Shaping a minibinder against the DH domain of Rho guanine nucleotide exchange factor 5

The surface covered by this binder is a largely helical patch on the DH domain of human Rho guanine nucleotide exchange factor 5, where phenylalanines and aliphatic side chains lie among glutamates. The 68-residue minibinder meets it with four strands. All structures here are computed, and every verdict on binding comes from a prediction of interface quality, not a measurement.

Target sequence: KLQEVKFELIVSEASYLRSLNIAVDHFQLSTSLRATLSNQEHQWLFSRLQDVRDVSATFLSDLEENFENNIFSFQVCDVVLNHAPDFRRVYLPYVTNQTYQERTFQSLMNSNSNFREVLEKLESDPVCQRLSLKSFLILPFQRITRLKLLLQNILKRTQPGSSEEAEATKAHHALEQLIRDCNNN

Starting binder: MSPEAEKRLEKVKEEYKNADPKYYVMMMKKNGESTLVVLVRDGDDSTVFLFKFDKDGKFVGEEIHRQQ

This is the structural model for those sequences.
Amino acid sequence: KLQEVKFELIVSEASYLRSLNIAVDHFQLSTSLRATLSNQEHQWLFSRLQDVRDVSATFLSDLEENFENNIFSFQVCDVVLNHAPDFRRVYLPYVTNQTYQERTFQSLMNSNSNFREVLEKLESDPVCQRLSLKSFLILPFQRITRLKLLLQNILKRTQPGSSEEAEATKAHHALEQLIRDCNNN
Amino acid sequence: MSPEAEKRLEKVKEEYKNADPKYYVMMMKKNGESTLVVLVRDGDDSTVFLFKFDKDGKFVGEEIHRQQ
Repeated sequence: KLQEVKFELIVSEASYLRSLNIAVDHFQLSTSLRATLSNQEHQWLFSRLQDVRDVSATFLSDLEENFENNIFSFQVCDVVLNHAPDFRRVYLPYVTNQTYQERTFQSLMNSNSNFREVLEKLESDPVCQRLSLKSFLILPFQRITRLKLLLQNILKRTQPGSSEEAEATKAHHALEQLIRDCNNN
Repeated sequence: MSPEAEKRLEKVKEEYKNADPKYYVMMMKKNGESTLVVLVRDGDDSTVFLFKFDKDGKFVGEEIHRQQ
């Protein structure tokens, strides 16, 4: 049903933000992990991650406000549209940089035993729920892909000719173009 | 999730133990206070439970919103 898909969008954004906070607070800001890295390596590994986290936090806050104001009839597509410029501003550079992020990670795993040791200890912390740093770092691209699918599901359930259909169409298109631009870099 | 929030969620699950509902759960935070939101979908029926907690994590109230 339509409102269930909208609620799933909010719930999954909250879960995604929680994972971003782990990536930032447990890994990026770890003094022990940073001590194993040059400034350039740390920058390549975590570039723009905090920006993505901050945009997700603001997006979620606005979604939650709409939910609180109309528990069974809240809208999400207007919030998506309002945040679309910020999504493009942070996600496009993050995903574009993922090739360098992956190369840096692989180089460190191949040649930096101190990095491997500290990383293993950090990943063993229960907060990670057995997930690796690498799996946290791929979440932003996965998230915009899942957002597009959620918007598609919303669009399919809107009444033809309604204003909600128009908003869902625009929101889906905005995410579709962002994903295409991420793939074409 | 806090122990107080987990206790409230378990009470909702106990209420629906003889049904086969879908649950959607999230925690919202505002000004240091928090709200546990539980959406229960039981067939065509929807119920939203809001459990409110103060800045110390103490339960302070609930709202139940039913739509059929």

Binder strands 1 and 2 cover target Phe7 and Phe67, strands 3 and 4 meet target Ile71 and Phe72, and binder Tyr24 and Arg41 hold target Glu4. Below, substituted residues belong to the binder and their contact partners to the target. Each variant is made from and compared with the working design, the best so far.

The first variant, N18D, alters a loop asparagine with no lasting target contact. It is predicted to be harmless but no better, so it is not kept. Asp18 also makes no contact, which probably explains why its charge matters little.

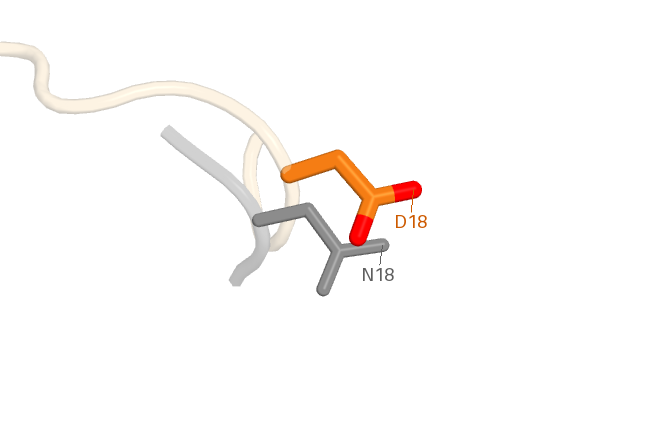
N18D, with no target residue near enough to draw; close-ups show old side chains in gray, new ones in orange and target residues in blue. Only one of the repeated predictions is pictured each time, with dashes for its possible hydrogen bonds; the text goes by what most predictions agree on, which may be fewer bonds.

Y24Q, M28Y and K30N change strand 1, where Tyr24 touches Glu4 and Phe7, Met28 lies against Glu64, Phe67 and Glu68, and Lys30 grazes Glu68. The calculation disfavors the set. Gln24 and Tyr28 hydrogen-bond to Glu8 and Glu68 but give up Glu4 and Phe67, respectively. The new polar contacts may not repay the lost packing.

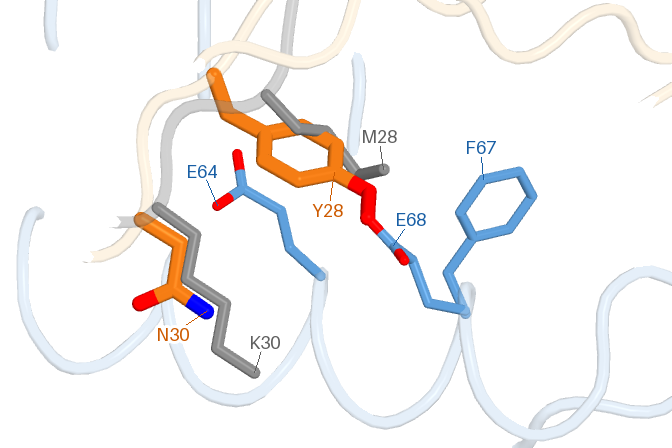
M28Y and K30N beside target Glu64, Phe67 and Glu68.

H65L replaces a strand 4 histidine resting on Ile71 and Phe72. The predicted effect is neutral, and His65 stays. Leucine covers the same pair, suggesting that this contact does not require a ring.

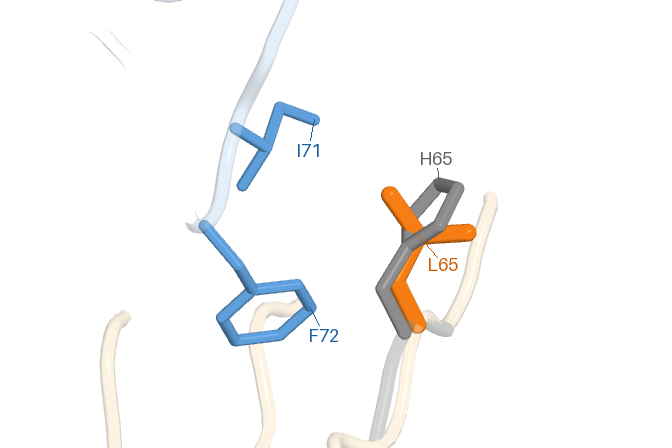
H65L beside target Ile71 and Phe72.

Next come M26T, L39V and R41W. Met26 on strand 1 touches Phe7, Ile10 and Val11; on strand 2, Leu39 touches Phe7, and Arg41 forms a salt bridge with Glu4 close to the positive Lys1. The combination is predicted to be helpful and becomes the working design. Thr26 keeps only Val11, Val39 keeps Phe7, and Trp41 spreads over Gln3, Glu4 and Phe7, while binder Lys22 takes over the salt bridge. Relief of charge repulsion may contribute, though no substitution can be credited alone.

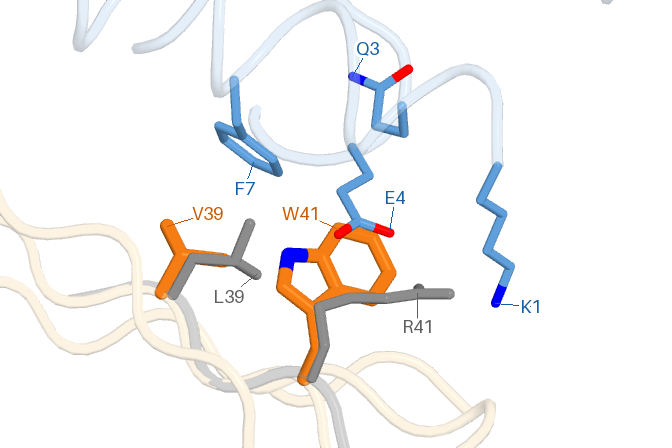
R41W and L39V beside target Lys1, Gln3, Glu4 and Phe7.

M28W and W41T replace the methionine over Phe67 and the tryptophan over Gln3, Glu4 and Phe7. This variant is disfavored by the calculation. Trp28 hydrogen-bonds to Glu64 and Thr41 to Glu4, but binder Lys22 and Tyr24 release Glu4. Either that loss or the bulk at position 28 could be responsible.

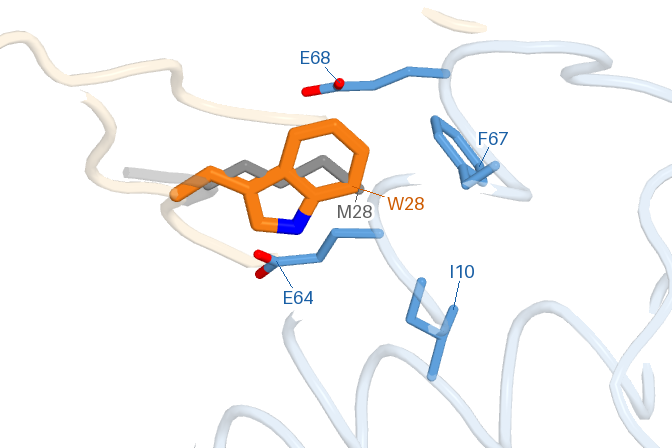
M28W beside target Ile10, Glu64, Phe67 and Glu68.

V39R, W41R and S46Y alter two residues touching Phe7 and a strand 3 serine that grazes Phe72. Together they are predicted to be very harmful. Both arginines form salt bridges with Glu4 and Tyr46 hydrogen-bonds to it, while binder Lys22 loses its bridge. Too many large side chains may be competing for one carboxylate.

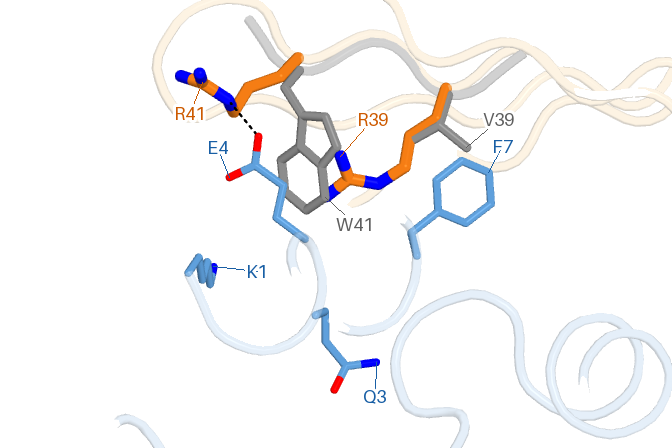
W41R and V39R beside target Lys1, Gln3, Glu4 and Phe7.

M28I and V39L exchange the hydrophobic residues over Phe67 and Phe7. The calculation is indifferent, and neither is kept. Both preserve the old contacts, so these sites appear to tolerate modest changes in aliphatic shape.

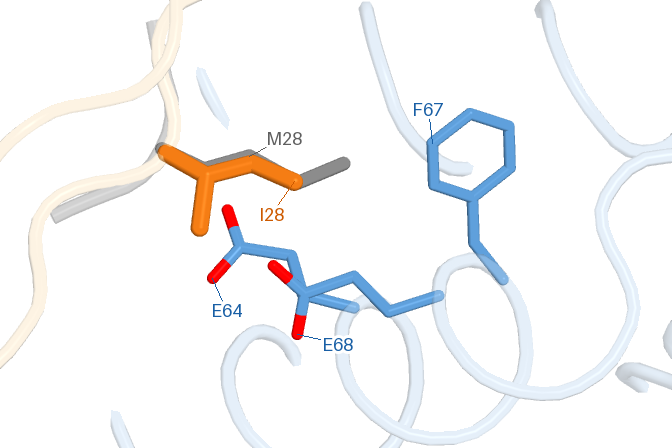
M28I beside target Glu64, Phe67 and Glu68.

K22H and V48W replace the strand 1 lysine paired with Glu4 and the strand 3 valine against Ile71 and Phe72. The calculation strongly disfavors them. His22 makes a hydrogen bond in place of the salt bridge, and Trp48 additionally reaches Phe7 and Phe67, but binder Lys30 loses Glu68 and Trp41 loses Gln3. The large ring may disturb how the sheet sits.

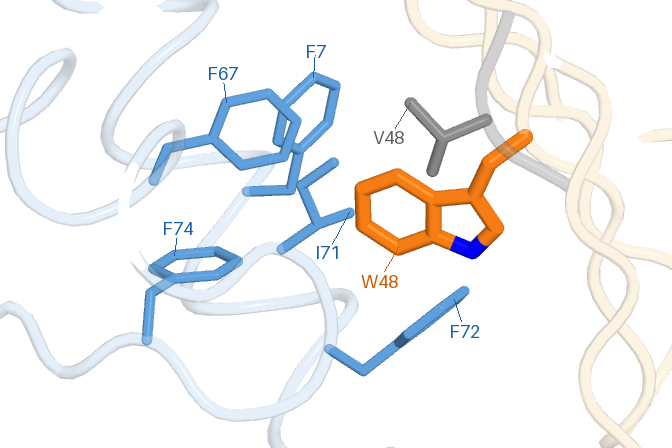
V48W among target Phe7, Phe67, Ile71, Phe72 and Phe74.

K30R and V48F change the lysine paired with Glu68 and, again, the valine on Ile71 and Phe72. The pair is predicted to be harmful. Arg30 preserves the salt bridge, while Phe48 gains Phe67 as binder Leu50 loses it. The ring seems to displace a neighbor's contact.

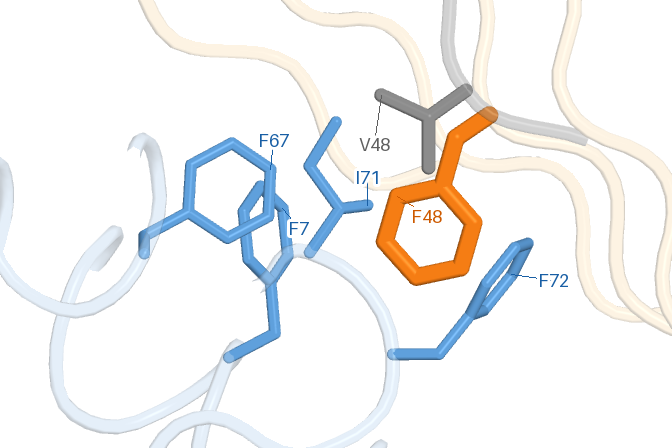
V48F among target Phe7, Phe67, Ile71 and Phe72.

Y24N and V48Y alter that valine along with the tyrosine spanning Glu4, Phe7, Glu8 and Val11. The calculation probably disfavors this variant. Asn24 retains only Phe7, and Tyr48 takes Phe67 from binder Leu50. Aromatic residues thus look too large for position 48, although none is tested alone.

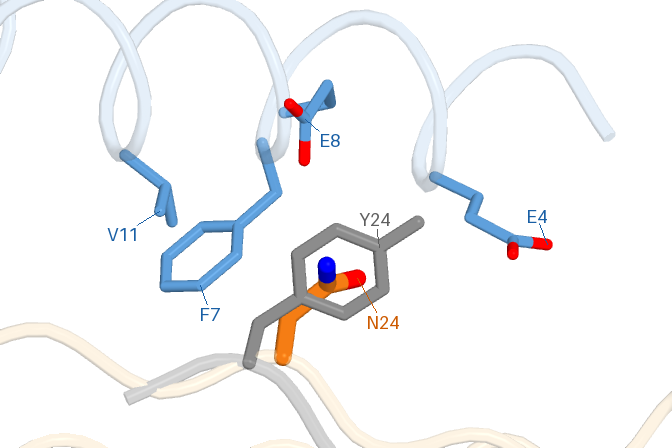
Y24N beside target Glu4, Phe7, Glu8 and Val11.

W41R, G61S and H65Y replace the tryptophan on Gln3, Glu4 and Phe7, a strand 4 glycine without contacts, and the histidine on Ile71 and Phe72. The predicted effect is harmful. Tyr65 keeps its partners and Ser61 finds none, but Arg41 offers only a salt bridge to Glu4. Lost packing, also seen at binder Thr26 and Leu50, is a plausible cause.

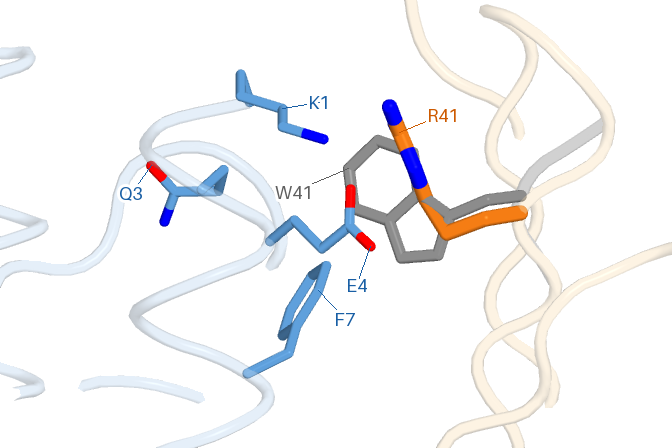
W41R beside target Lys1, Gln3, Glu4 and Phe7.

F59Y adds a hydroxyl to a loop residue that does not engage the target. It is predicted to be harmless, without gain, and is set aside. Tyr59 likewise stays out of the interface.

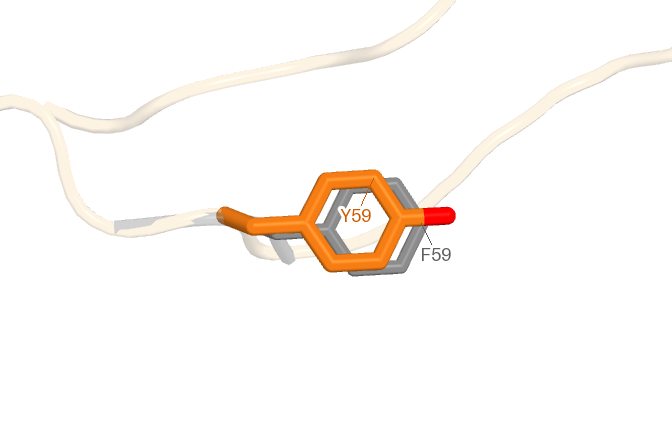
F59Y, with no target residue near enough to draw.

R66T shortens a strand 4 arginine that only brushes Phe72. The prediction hardly moves, and Arg66 remains. Threonine's contact is equally faint, so the position seems to contribute little.

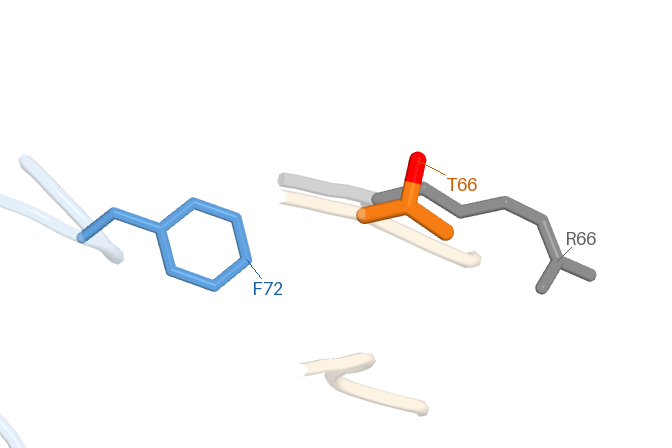
R66T beside target Phe72.

W41H and H65W swap the ring types over Gln3, Glu4 and Phe7 and over Ile71 and Phe72. The swap is slightly disfavored by the calculation. Trp65 reaches nothing new, His41 loses Gln3, and binder Lys22 and Tyr24 leave Glu4. New hydrogen bonds from binder Ser46 and Gln67 to Gln3 apparently fall short of compensating.

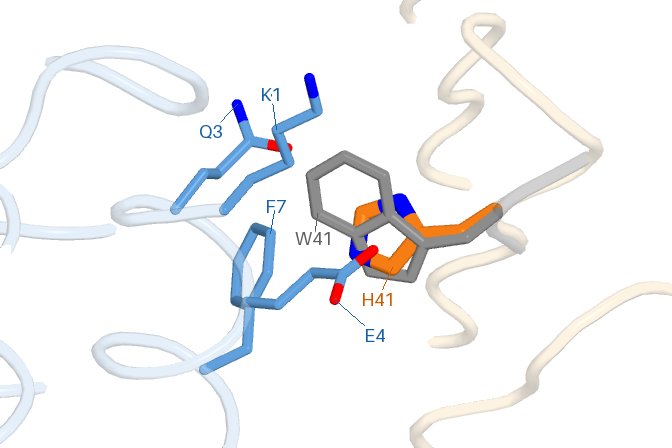
W41H beside target Lys1, Gln3, Glu4 and Phe7.

K22R, Y24Q and W41P all replace residues that contact Glu4. They are predicted to be harmful as a group. Arg22 maintains the salt bridge, but Gln24 touches only Phe7 and Pro41 scarcely reaches Glu4. Proline, lacking an amide hydrogen, may also unsettle strand 2.

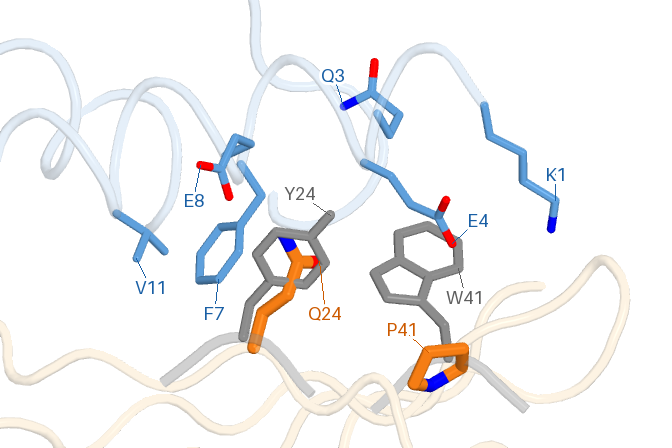
Y24Q and W41P beside target Lys1, Gln3, Glu4, Phe7, Glu8 and Val11.

W41S alone replaces the tryptophan lying across Gln3, Glu4 and Phe7. The calculation strongly favors it, and it enters the working design. Ser41 hydrogen-bonds to Glu4 and binder Ser46 to Gln3, although binder Lys22 and Tyr24 lose their polar bonds to Glu4. A small hydroxyl side chain may let this edge settle against the helix; the similar Thr41 came with M28W, which could have masked a benefit. The contacts do not explain the size of the gain.

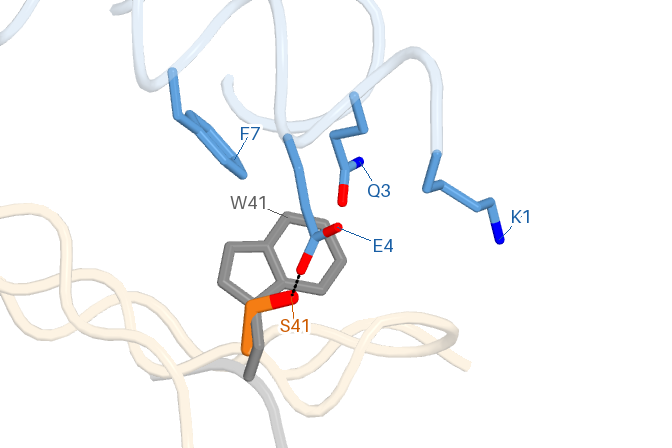
W41S beside target Lys1, Gln3, Glu4 and Phe7.

K22H and G43Y change a lysine now only grazing Glu4 and a loop glycine with a backbone hydrogen bond to it. This pair is disfavored by the calculation. His22 has no stable contact, Tyr43 merely brushes Lys1 and Glu4, and binder Ser46 loses its bond to Gln3. Glycine may permit a loop shape that tyrosine cannot easily adopt.

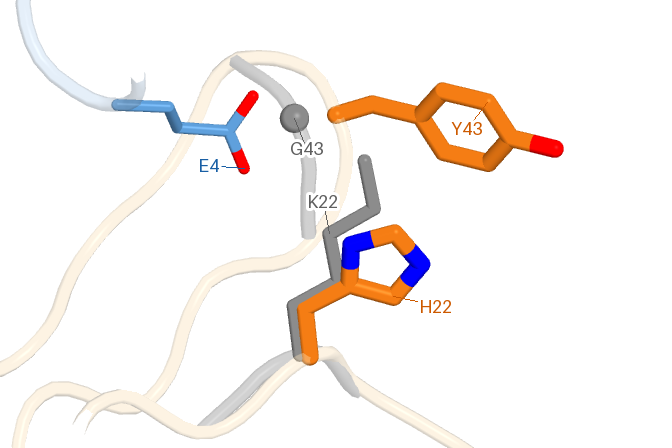
G43Y and K22H beside target Glu4.

V25M, D44L and L50K alter residues with marginal contacts: Val25 on strand 1 with Val11, loop Asp44 with Lys1, and Leu50 on strand 3 with Phe67 and Ile71. The result is predicted to be very harmful. The binder shifts, with Lys50 pairing with Glu68, Met25 meeting Ile10, Val11 and Phe67, and Leu44 left without a partner. Binder Tyr24 loses its packing. Placing a charge beside the hydrophobic patch may help drive the rearrangement.

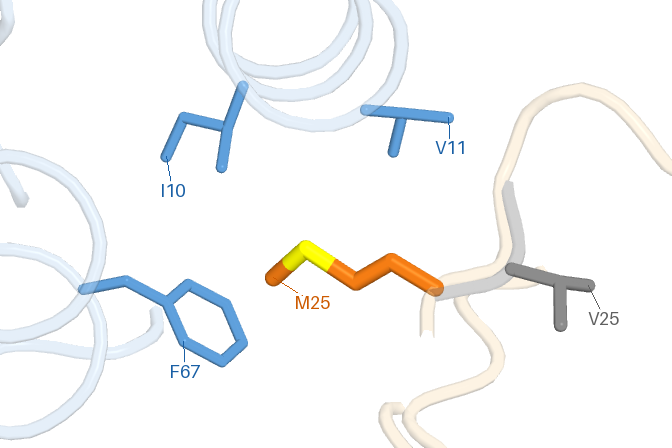
V25M beside target Ile10, Val11 and Phe67.

Y24Q and V39R replace the tyrosine on Glu4, Phe7 and Glu8 and the valine on Phe7. The calculation slightly favors the pair, and both are kept. Gln24 touches Phe7 and hydrogen-bonds to the Glu4 backbone, Arg39 lies along Gln3, Glu4 and Phe7, and binder Val37 regains Phe7. Both substitutions appeared earlier in disfavored combinations; the small Ser41 may now leave room for them to fit differently.

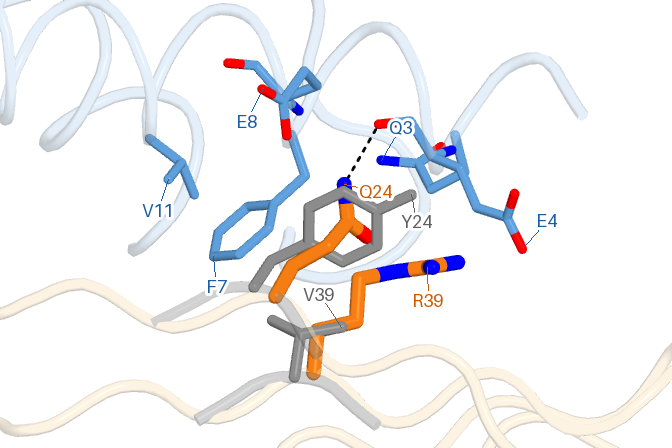
Y24Q and V39R beside target Gln3, Glu4, Phe7, Glu8 and Val11.

This variant is the best overall, differing from the start by Y24Q, M26T, L39R and R41S. The calculation favors it over the starting binder by a wide margin and models its interface with confidence.

Final binder: MSPEAEKRLEKVKEEYKNADPKYQVTMMKKNGESTLVVRVSDGDDSTVFLFKFDKDGKFVGEEIHRQQ

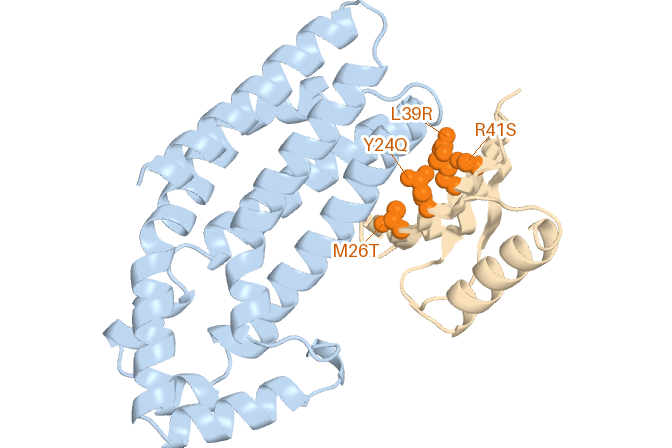
The final complex, with the target in pale blue, the binder in pale orange and side chains that differ from the start as orange spheres.

Against this target, the predictions favor moderately sized hydrophobic side chains over the aromatic patch: binder Met28 and Val37 on target Phe67, Val37 also on Phe7, and Val48 on Ile71 and Phe72. Binder Thr26 covers target Val11, while binder His65, where leucine also serves, joins Gln67 on target Phe72. Near target Glu4, the clearest predicted preference is for a small, hydrogen-bonding serine at binder position 41, with Gln24 and Arg39 together adding a little.

The predictions disfavor variants with aromatic residues at binder positions 28 or 48, arginines at both 39 and 41, tyrosine in place of Gly43, or lysine at 50. Each of these cautions rests on combined substitutions, so each is less certain than the preference for Ser41.